# Nanobody variants against nucleoid-associated protein ENW10_11795

Target, bacterial nucleoid-associated protein ENW10_11795: MPVADIDLSALLKQAQALQEQFKRMQEEAASKTVEAQSGGGMVRVTADGSMRIRKIEIDPMLIGANDKAMLEDLIVVAVNDALARAQSLVTEQLGRLGPLAGLKLPGFGD

Starting nanobody, numbered sequentially along the chain: DVQLQESGGGLVQAGGSLRLSCAASGSISDFLYLGWWRQAPGKEREFVARIKDSSRTFLADSVKGRFTISIDSAENTLALQMNRLKPEDTAVYYCFAIDRDLYWGQGTQVTVSS

Predicted starting complex, target first:
């Protein structure tokens, strides 16, 4: 292949390697969990880096109160906090790609 | 850190009344829920009552019609008015406050003699 200012084959391999690193980091994030709680642990929620809730644990003391509205409010607080923590985990994993994500196409400006 | 302190407990005859108060070190309006749990000797803690938004109350079936929960915003206190007390109301009463965390007071003893 004649060599000009651009080697498209090498650029494609670089992009594929970056894509594989990104996929691996997403899989690592999905395998990691975070926990959040509300009401001092009366509701505990486990989420993962794929933004899925894996577990909700509710203290029998809260169940025994027989207060549907309070239970629902505490679940919402814990779930939203767990998802926020899961998002932070994903953002941190993506930040590890930052130096490698600086790929620039040769000859297209900078 | 939130500190909660109960007062107003004591010994009372069956059929009598007591008023419990709970003072908070922070603004009582900042909490999602405020209320009372109680624990009788040898039993698990039992829910008594809670209030949301200074007005939305919920009381356990065992105390409905006898207990009233309220907030005094000016004094920054939570109150539990307990009327027509029964021996089975004998317990340590704990004030609680919930935002993301759960805060407990140290408890105040209520003893109802027959």
């Amino acid at each position: 292949m004649p060599v000009a200012d651009i080697d498209l084959s090498a650029l494609l391999k670089q992009a594929q390697a970056l894509q594989e690193q990104f996929k691996r980091m997403q899989e690592e994030a999905a395998s990691k969990t975070v926990e959040a709680q509300s009401g001092g642990g009366m509701v505990r929620v486990t989420a993962d880096g794929s933004m899925r809730i894996r577990k909700i644990e509710i203290d029998p003391m809260l169940i025994g109160a027989n207060d549907k509205a309070m239970l629902e409010d505490l679940i919402v607080v814990a779930v939203n906090d767990a998802l926020a923590r899961a998002q932070s985990l994903v953002t941190e994993q993506l930040g590890r790609l930052g130096p490698l994500a600086g790929l620039k196409l040769p000859g297209f400006g900078d | 850190d939130v500190q909660l302190q109960e007062s107003g407990g004591g010994l009372v005859q069956a059929g009598g009344s007591l008023r419990l108060s709970c003072a908070a070190s922070g603004s009582i309006s900042d909490f999602l829920y405020l209320g009372w749990w109680r624990q009788a000797p040898g039993k698990e803690r039992e829910f008594v009552a809670r209030i949301k938004d200074s007005s939305r109350t919920f009381l356990a079936d065992s105390v409905k019609g006898r207990f009233t929960i309220s907030i005094d915003s000016a004094e920054n206190t939570l109150a539990l008015q307990m009327n027509r007390l029964k021996p089975e109301d004998t317990a340590v009463y704990y004030c609680f406050a919930i935002d993301r965390d759960l805060y407990w007071g140290q408890g105040t003893q209520v003893t109802v003699s027959s």

All structures and binding effects described here are model predictions, and experiments might show something different.

## CDR3 and its surroundings

The first variant of the starting design is R100V. In CDR3, R100 packs against target D81 and forms a salt bridge with it, while its backbone hydrogen-bonds to the backbone of target G39 and G40. Predicted binding is stronger, and this variant becomes the baseline. V100 gives up D81 but keeps the backbone bonds. Binder D99 gains a backbone bond to target G39, binder I98 packs against the same glycine, and binder L32 meets target D73, although binder Y33 loses its bond to the target M70 backbone. The compact, β-branched valine may help CDR3 settle along the target's glycine loop.

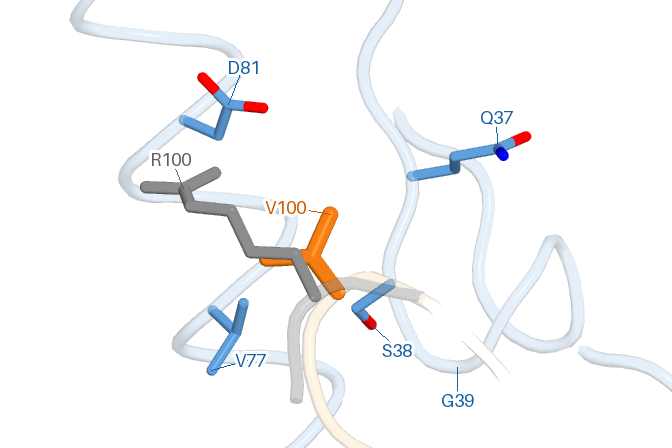
R100V near target G39, V77 and D81, with the old side chain in gray, the new one in orange and target residues in blue. Each close-up shows one of several predicted models, with close polar atoms joined by dashes; only those that persist from model to model count as bonds in the text.

R50K+I98V+D101G alters CDR2 and CDR3 together. R50 forms a salt bridge with target D67, I98 rests against target G39 and L74, and D101 only grazes the glycine loop. The variant is predicted to bind far worse, and no reliable placement on the target emerges. Lysine offers fewer hydrogen-bonding groups than arginine and valine has less reach than isoleucine, but the loss cannot be assigned to one mutation.

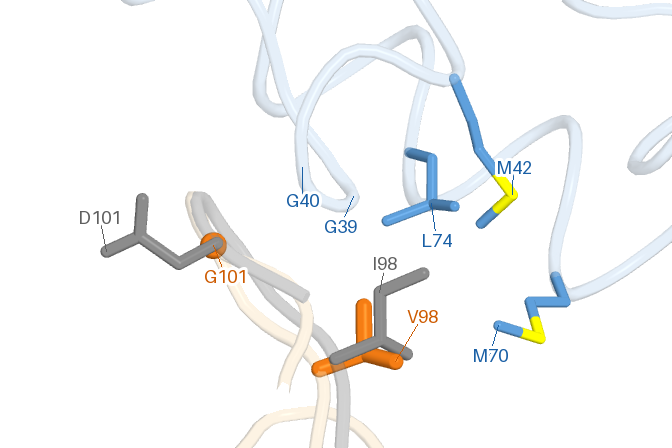
I98V and D101G with target G39, G40, M42, M70 and L74.

L102I replaces a CDR3 leucine that contacts target G39 and M42. Predicted binding is essentially unchanged, so the baseline keeps leucine. I102 retains G39 and loses M42, which suggests some latitude in the shape of this hydrophobic side chain.

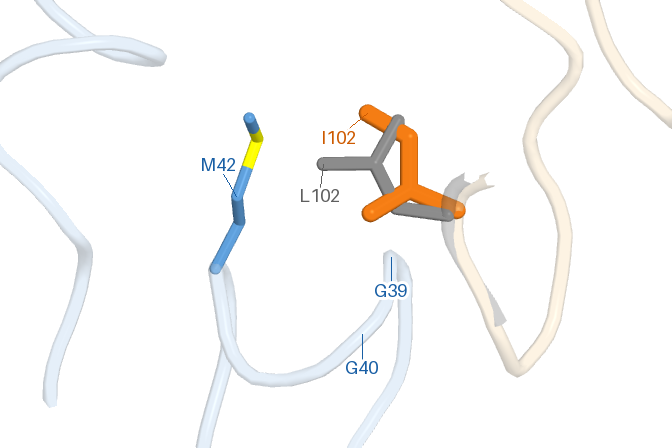
L102I beside target G39, G40 and M42.

I98P+D99Y+D101G rewrites much of CDR3, where I98 contacts target G39 and L74, D99 bonds to the G39 backbone, and D101 lies at the edge of the interface. The combination is computed to be highly unfavorable. P98 keeps the isoleucine's partners, but Y99 merely brushes target S38, G39 and V77, and G101 remains peripheral. Binder positions 99 and 100 both lose their backbone bonds to the glycine loop, amid smaller shifts elsewhere. The mutations probably distort CDR3 enough to break this pairing, with proline's constrained backbone one possible cause.

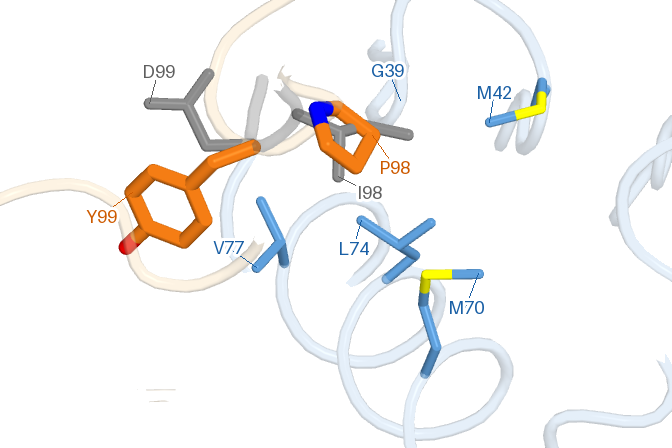
I98P and D99Y with target G39, M42, M70, L74 and V77.

## Across the three CDRs

In L32F+Y33W+D101E, two mutations fall in CDR1. L32 touches target D73, while Y33 lies against target M70 and D73 and hydrogen-bonds to the latter; D101 has only marginal contact. Predicted binding is much weaker, and the complex cannot be modelled with confidence. Two enlarged neighboring side chains might crowd the target helix, although no dependable contacts are available to test that idea.

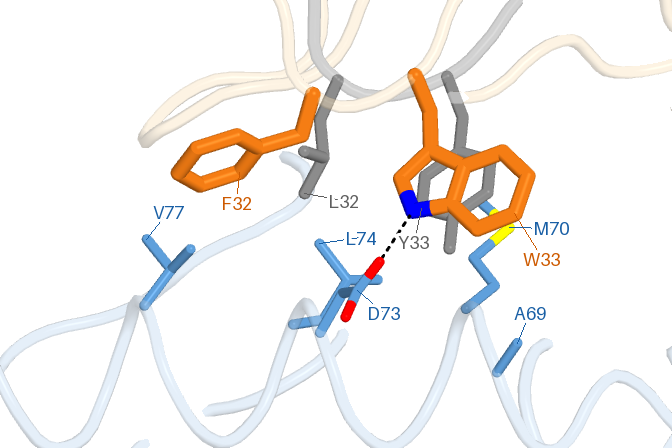
Y33W and L32F beside target M70, D73, L74 and V77.

S29D+S54P+D99G changes one residue in each CDR. Neither serine has a persistent target contact, and D99 bonds to target G39 through its backbone. This variant is predicted to bind better, and all three mutations pass into the new baseline. D29 and P54 also lack steady contacts, G99 preserves the backbone bond, and binder L102 loses its packing with target G39. The contacts do not explain the gain. Glycine could ease the CDR3 conformation, or proline could stiffen CDR2, but their contributions are not separated.

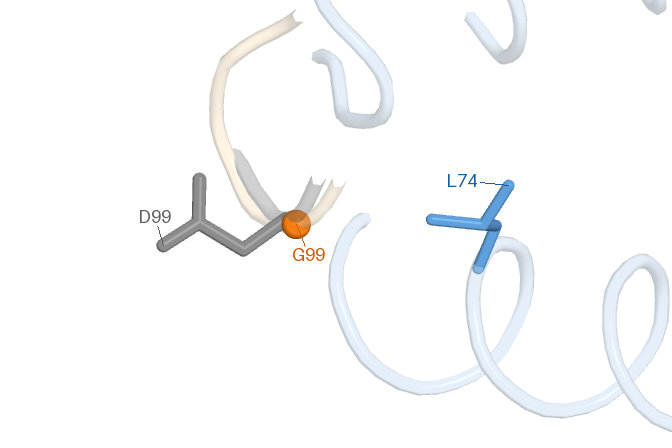
D99G near target L74.

Y33L+F58H+D101Q replaces Y33, which engages target M70 and D73, along with F58, which covers target N66 and D67 from CDR2, and the peripheral D101. The result is computed to be very unfavorable, with no trustworthy binding geometry. Removing the ring at position 33 while making the one at 58 smaller and more polar may weaken two packing sites at once.

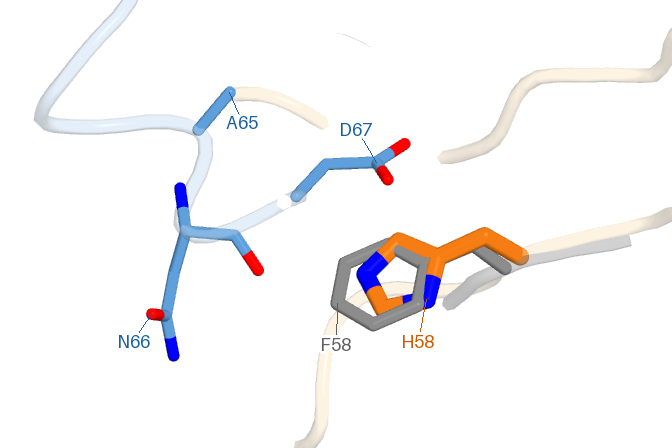
F58H with target A65, N66 and D67.

G99L adds a side chain to the CDR3 glycine whose backbone bonds to target G39. Predicted binding is weaker. L99 keeps that bond and even gains packing against target V77, so lost contacts do not account for the result. A plausible inference is that the loop benefits more from glycine's conformational freedom than from added hydrophobic surface.

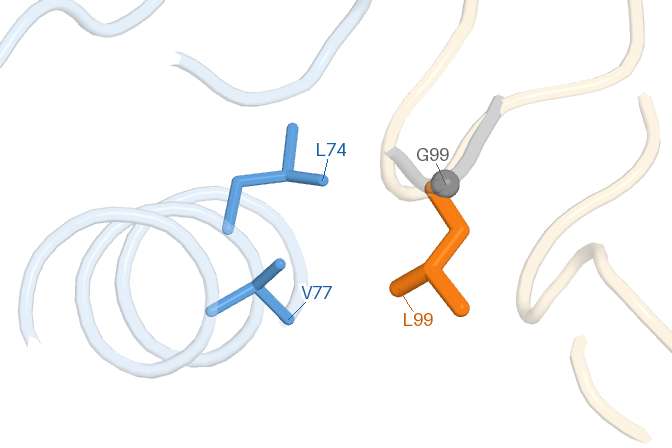
G99L beside target L74 and V77.

S55D+F58K+V100R combines mutations at S55, which has no steady target contact, F58, which lies on target N66 and D67, and V100, which pairs with the glycine loop. The variant is predicted to bind about as well as the baseline and is not carried forward. D55 makes no lasting contact, while K58 packs against target D67 and hydrogen-bonds to the N66 backbone. R100 keeps the backbone pairing and restores the salt bridge to target D81. Because the earlier move from arginine to valine was favorable in the model, the CDR2 mutations may be offsetting a cost at position 100, or that cost may differ in the current baseline.

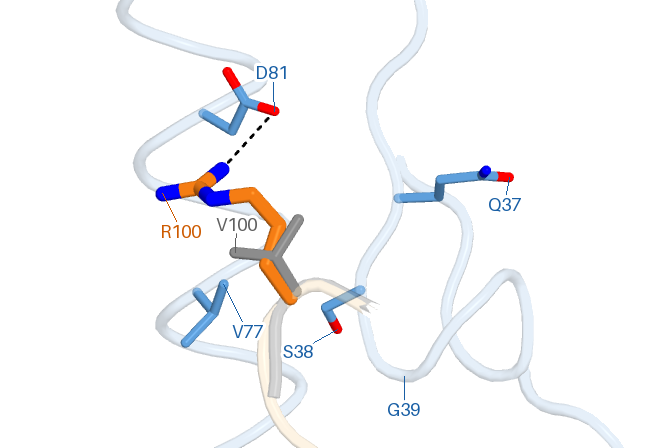
V100R with target S38, G39, V77 and D81.

Y33S removes the CDR1 ring that packs against target M70 and D73, together with the tyrosine's hydrogen bond to D73. On its own, this mutation is computed to be highly unfavorable. S33 has no persistent target contact. Binder R50 and I98 now touch target M70, and binder L32 touches target L74, while binder F58 loses target N66. Serine is probably too short to reach the helix, and the rearranged neighbors appear to be a poor substitute.

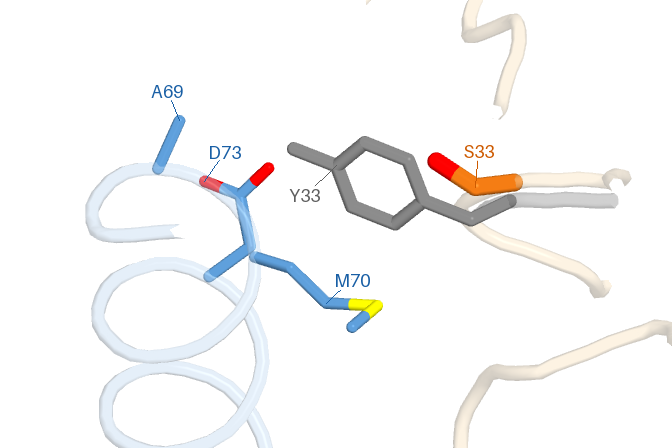
Y33S facing target A69, M70 and D73.

## Position 98 and the neighboring loops

I98F puts an aromatic ring in place of the CDR3 isoleucine that contacts target G39 and L74. The variant is predicted to bind worse. F98 retains both partners and extends to target M42, L62 and M70, and binder R50 also meets M70. The hydrophobic surroundings suit phenylalanine chemically, so the penalty may come from shape, with the larger ring straining the fit of CDR3 despite touching more of the target.

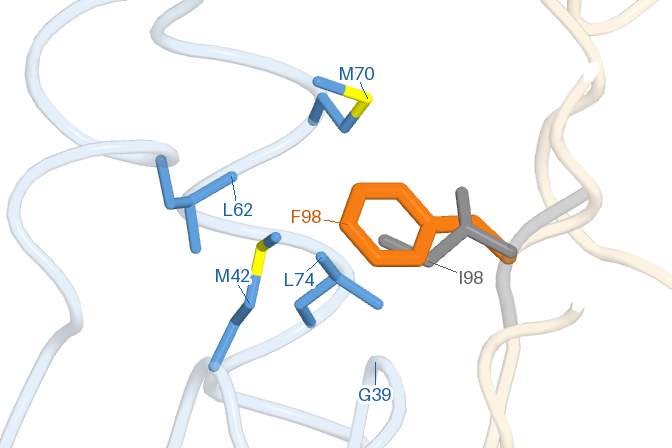
I98F among target G39, M42, L62, M70 and L74.

F58W+I98V+G99I changes the CDR2 contact with target N66 and D67, the CDR3 packing against target G39 and L74, and the glycine that bonds to G39. Predicted binding is far weaker, and the nanobody's position on the target is uncertain. A cost from I99 would be consistent with G99L, but the larger ring at 58 and the shorter side chain at 98 may also contribute.

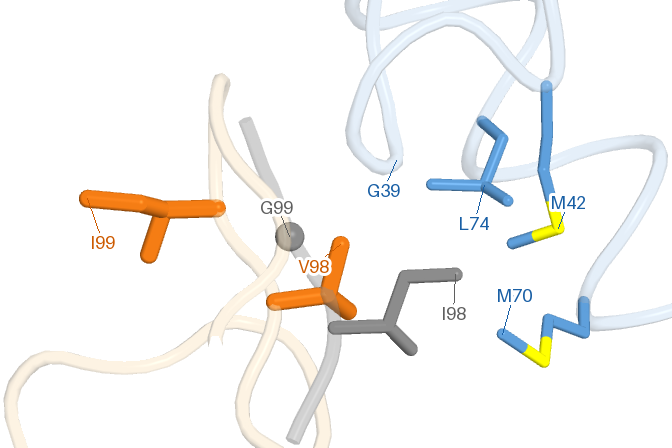
I98V and G99I with target G39, M42, M70 and L74.

L32F+Y33R+L102Y involves L32, which now only skims target D73, L74 and V77; Y33, with its M70 and D73 contacts; and L102, which rests on target M42. This variant is predicted to bind much worse and yields no dependable model of the complex. Arginine could in principle pair with target D73, but it may reproduce the ring's packing poorly. The two added aromatics are equally possible causes.

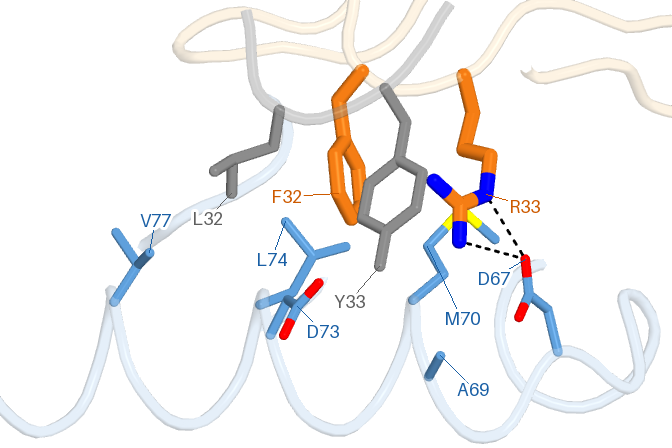
Y33R and L32F near target D67, M70, D73 and V77.

L32Y+I98L+V100L alters the lightly engaged L32, the I98 contact with target G39 and L74, and the V100 side chain at the backbone pairing. The set is computed to be unfavorable. Y32 packs against target V77, L98 adds target M42 and M70 to the existing partners, and L100 keeps its backbone bonds. As with I98F, broader contact accompanies weaker predicted binding. Losing β-branching at both 98 and 100 could loosen the CDR3 conformation, though Y32 cannot be excluded as the cause.

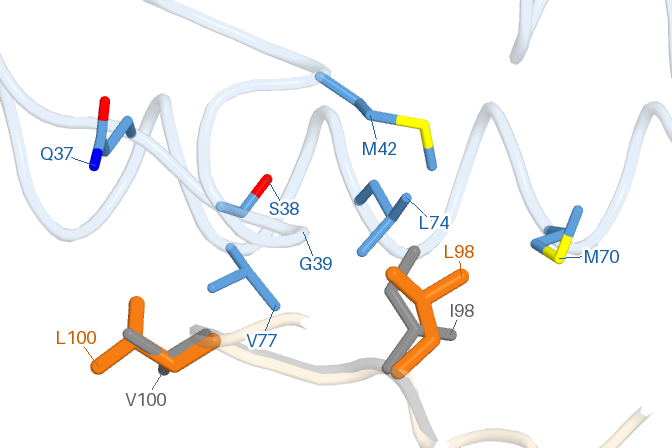
I98L and V100L with target G39, M42, M70, L74 and V77.

R56N removes a positive charge from a CDR2 position with no steady target contact. Predicted binding stays about the same, and the baseline retains arginine. N56 likewise does not engage the target, which probably explains the indifference.

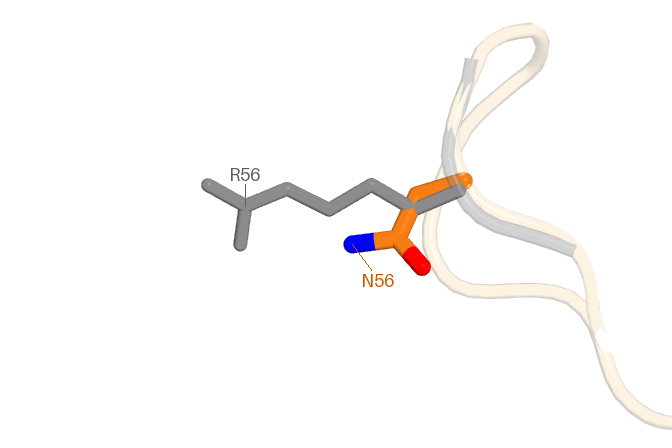
R56N, with no target residue close enough to be drawn.

## CDR1 and the target helix

Y33H+G99T+D101S replaces the tyrosine on target M70 and D73, the glycine bonded to target G39, and the aspartate that skirts the glycine loop. The variant is predicted to bind worse. H33 reproduces the packing and the D73 hydrogen bond, T99 keeps the backbone bond, and S101 stays marginal. Binder F96 gains target M70, and binder L102 regains target G39. The contacts offer no clear explanation, but the smaller, more polar ring and the loss of glycine are both candidates.

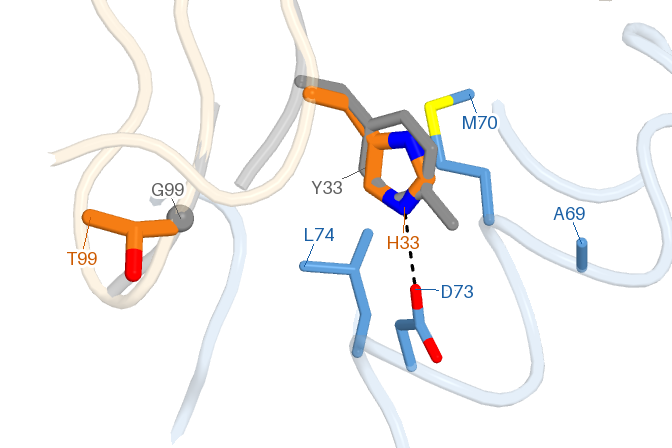
Y33H and G99T with target A69, M70, D73 and L74.

Y33N+I98T+G99Q introduces polar side chains where Y33 meets target M70 and D73, I98 meets target G39 and L74, and G99 bonds to G39. Predicted binding is weaker. N33 still touches M70 and hydrogen-bonds to D73 but no longer packs against it. T98 makes only glancing contact, while Q99 keeps the backbone bond and reaches target V77. Binder F47 and R50 pick up target M70, binder K52 packs against target D73, and binder L102 loses target M42. Poorer nonpolar packing at 33 and 98 is a likely contributor, possibly compounded by replacing G99.

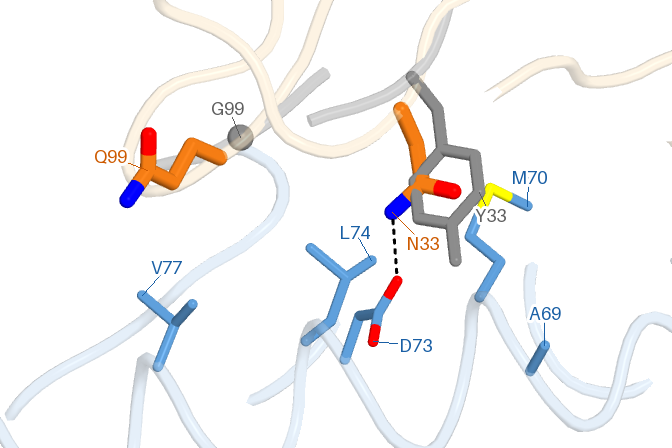
Y33N and G99Q beside target M70, D73, L74 and V77.

Y33F removes just the hydroxyl from the residue that packs against target M70 and D73 and hydrogen-bonds to D73. The mutation is computed to be about neutral, and tyrosine stays in the baseline. F33 keeps the packing without the hydrogen bond. Taken with Y33S, this suggests that the ring provides most of the position's value.

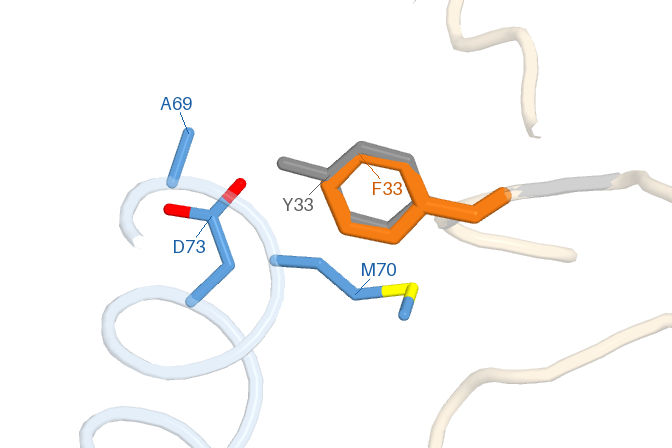
Y33F against target A69, M70 and D73.

## The resulting complex

The best design overall carries S29D+S54P+D99G+R100V. It is predicted to bind far better than the starting nanobody, and its interface is modelled with confidence.

Its sequence: DVQLQESGGGLVQAGGSLRLSCAASGSIDDFLYLGWWRQAPGKEREFVARIKDPSRTFLADSVKGRFTISIDSAENTLALQMNRLKPEDTAVYYCFAIGVDLYWGQGTQVTVSS

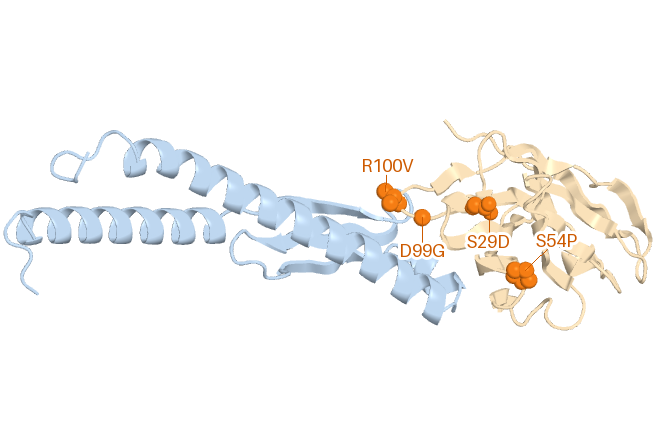
The whole final complex, with the target in pale blue, the binder in pale orange and side chains that differ from the start as orange spheres.

## What the predictions favor for this target

The predictions favor an aromatic ring at binder position 33, lying against target M70 and D73. Tyrosine and phenylalanine serve about equally, whereas serine is very costly. In CDR3, they favor backbone pairing with target G39 and G40, using glycine at 99 and valine at 100, with isoleucine at 98 against target G39 and L74. A salt bridge to target D81 appears dispensable.

Around this core, binder R50 and K52 supply positive charges for target D67 and D73. Binder F58 covers target N66 and D67, and lysine there is tolerated in one combination. Framework residues W37, R45, F47 and W104 pack against the target's M61 and A65 patch. K52 and these framework residues are never varied, and R50 changes only in combination, so their importance is inferred mainly from the structure. Binder position 102 accepts leucine or isoleucine, and position 56 accepts arginine or asparagine.

The predictions argue against shrinking position 33 to a small polar residue, disrupting the CDR3 backbone pairing, and adding bulk at 98 or 99. Those larger side chains can touch more of the target and still weaken predicted binding.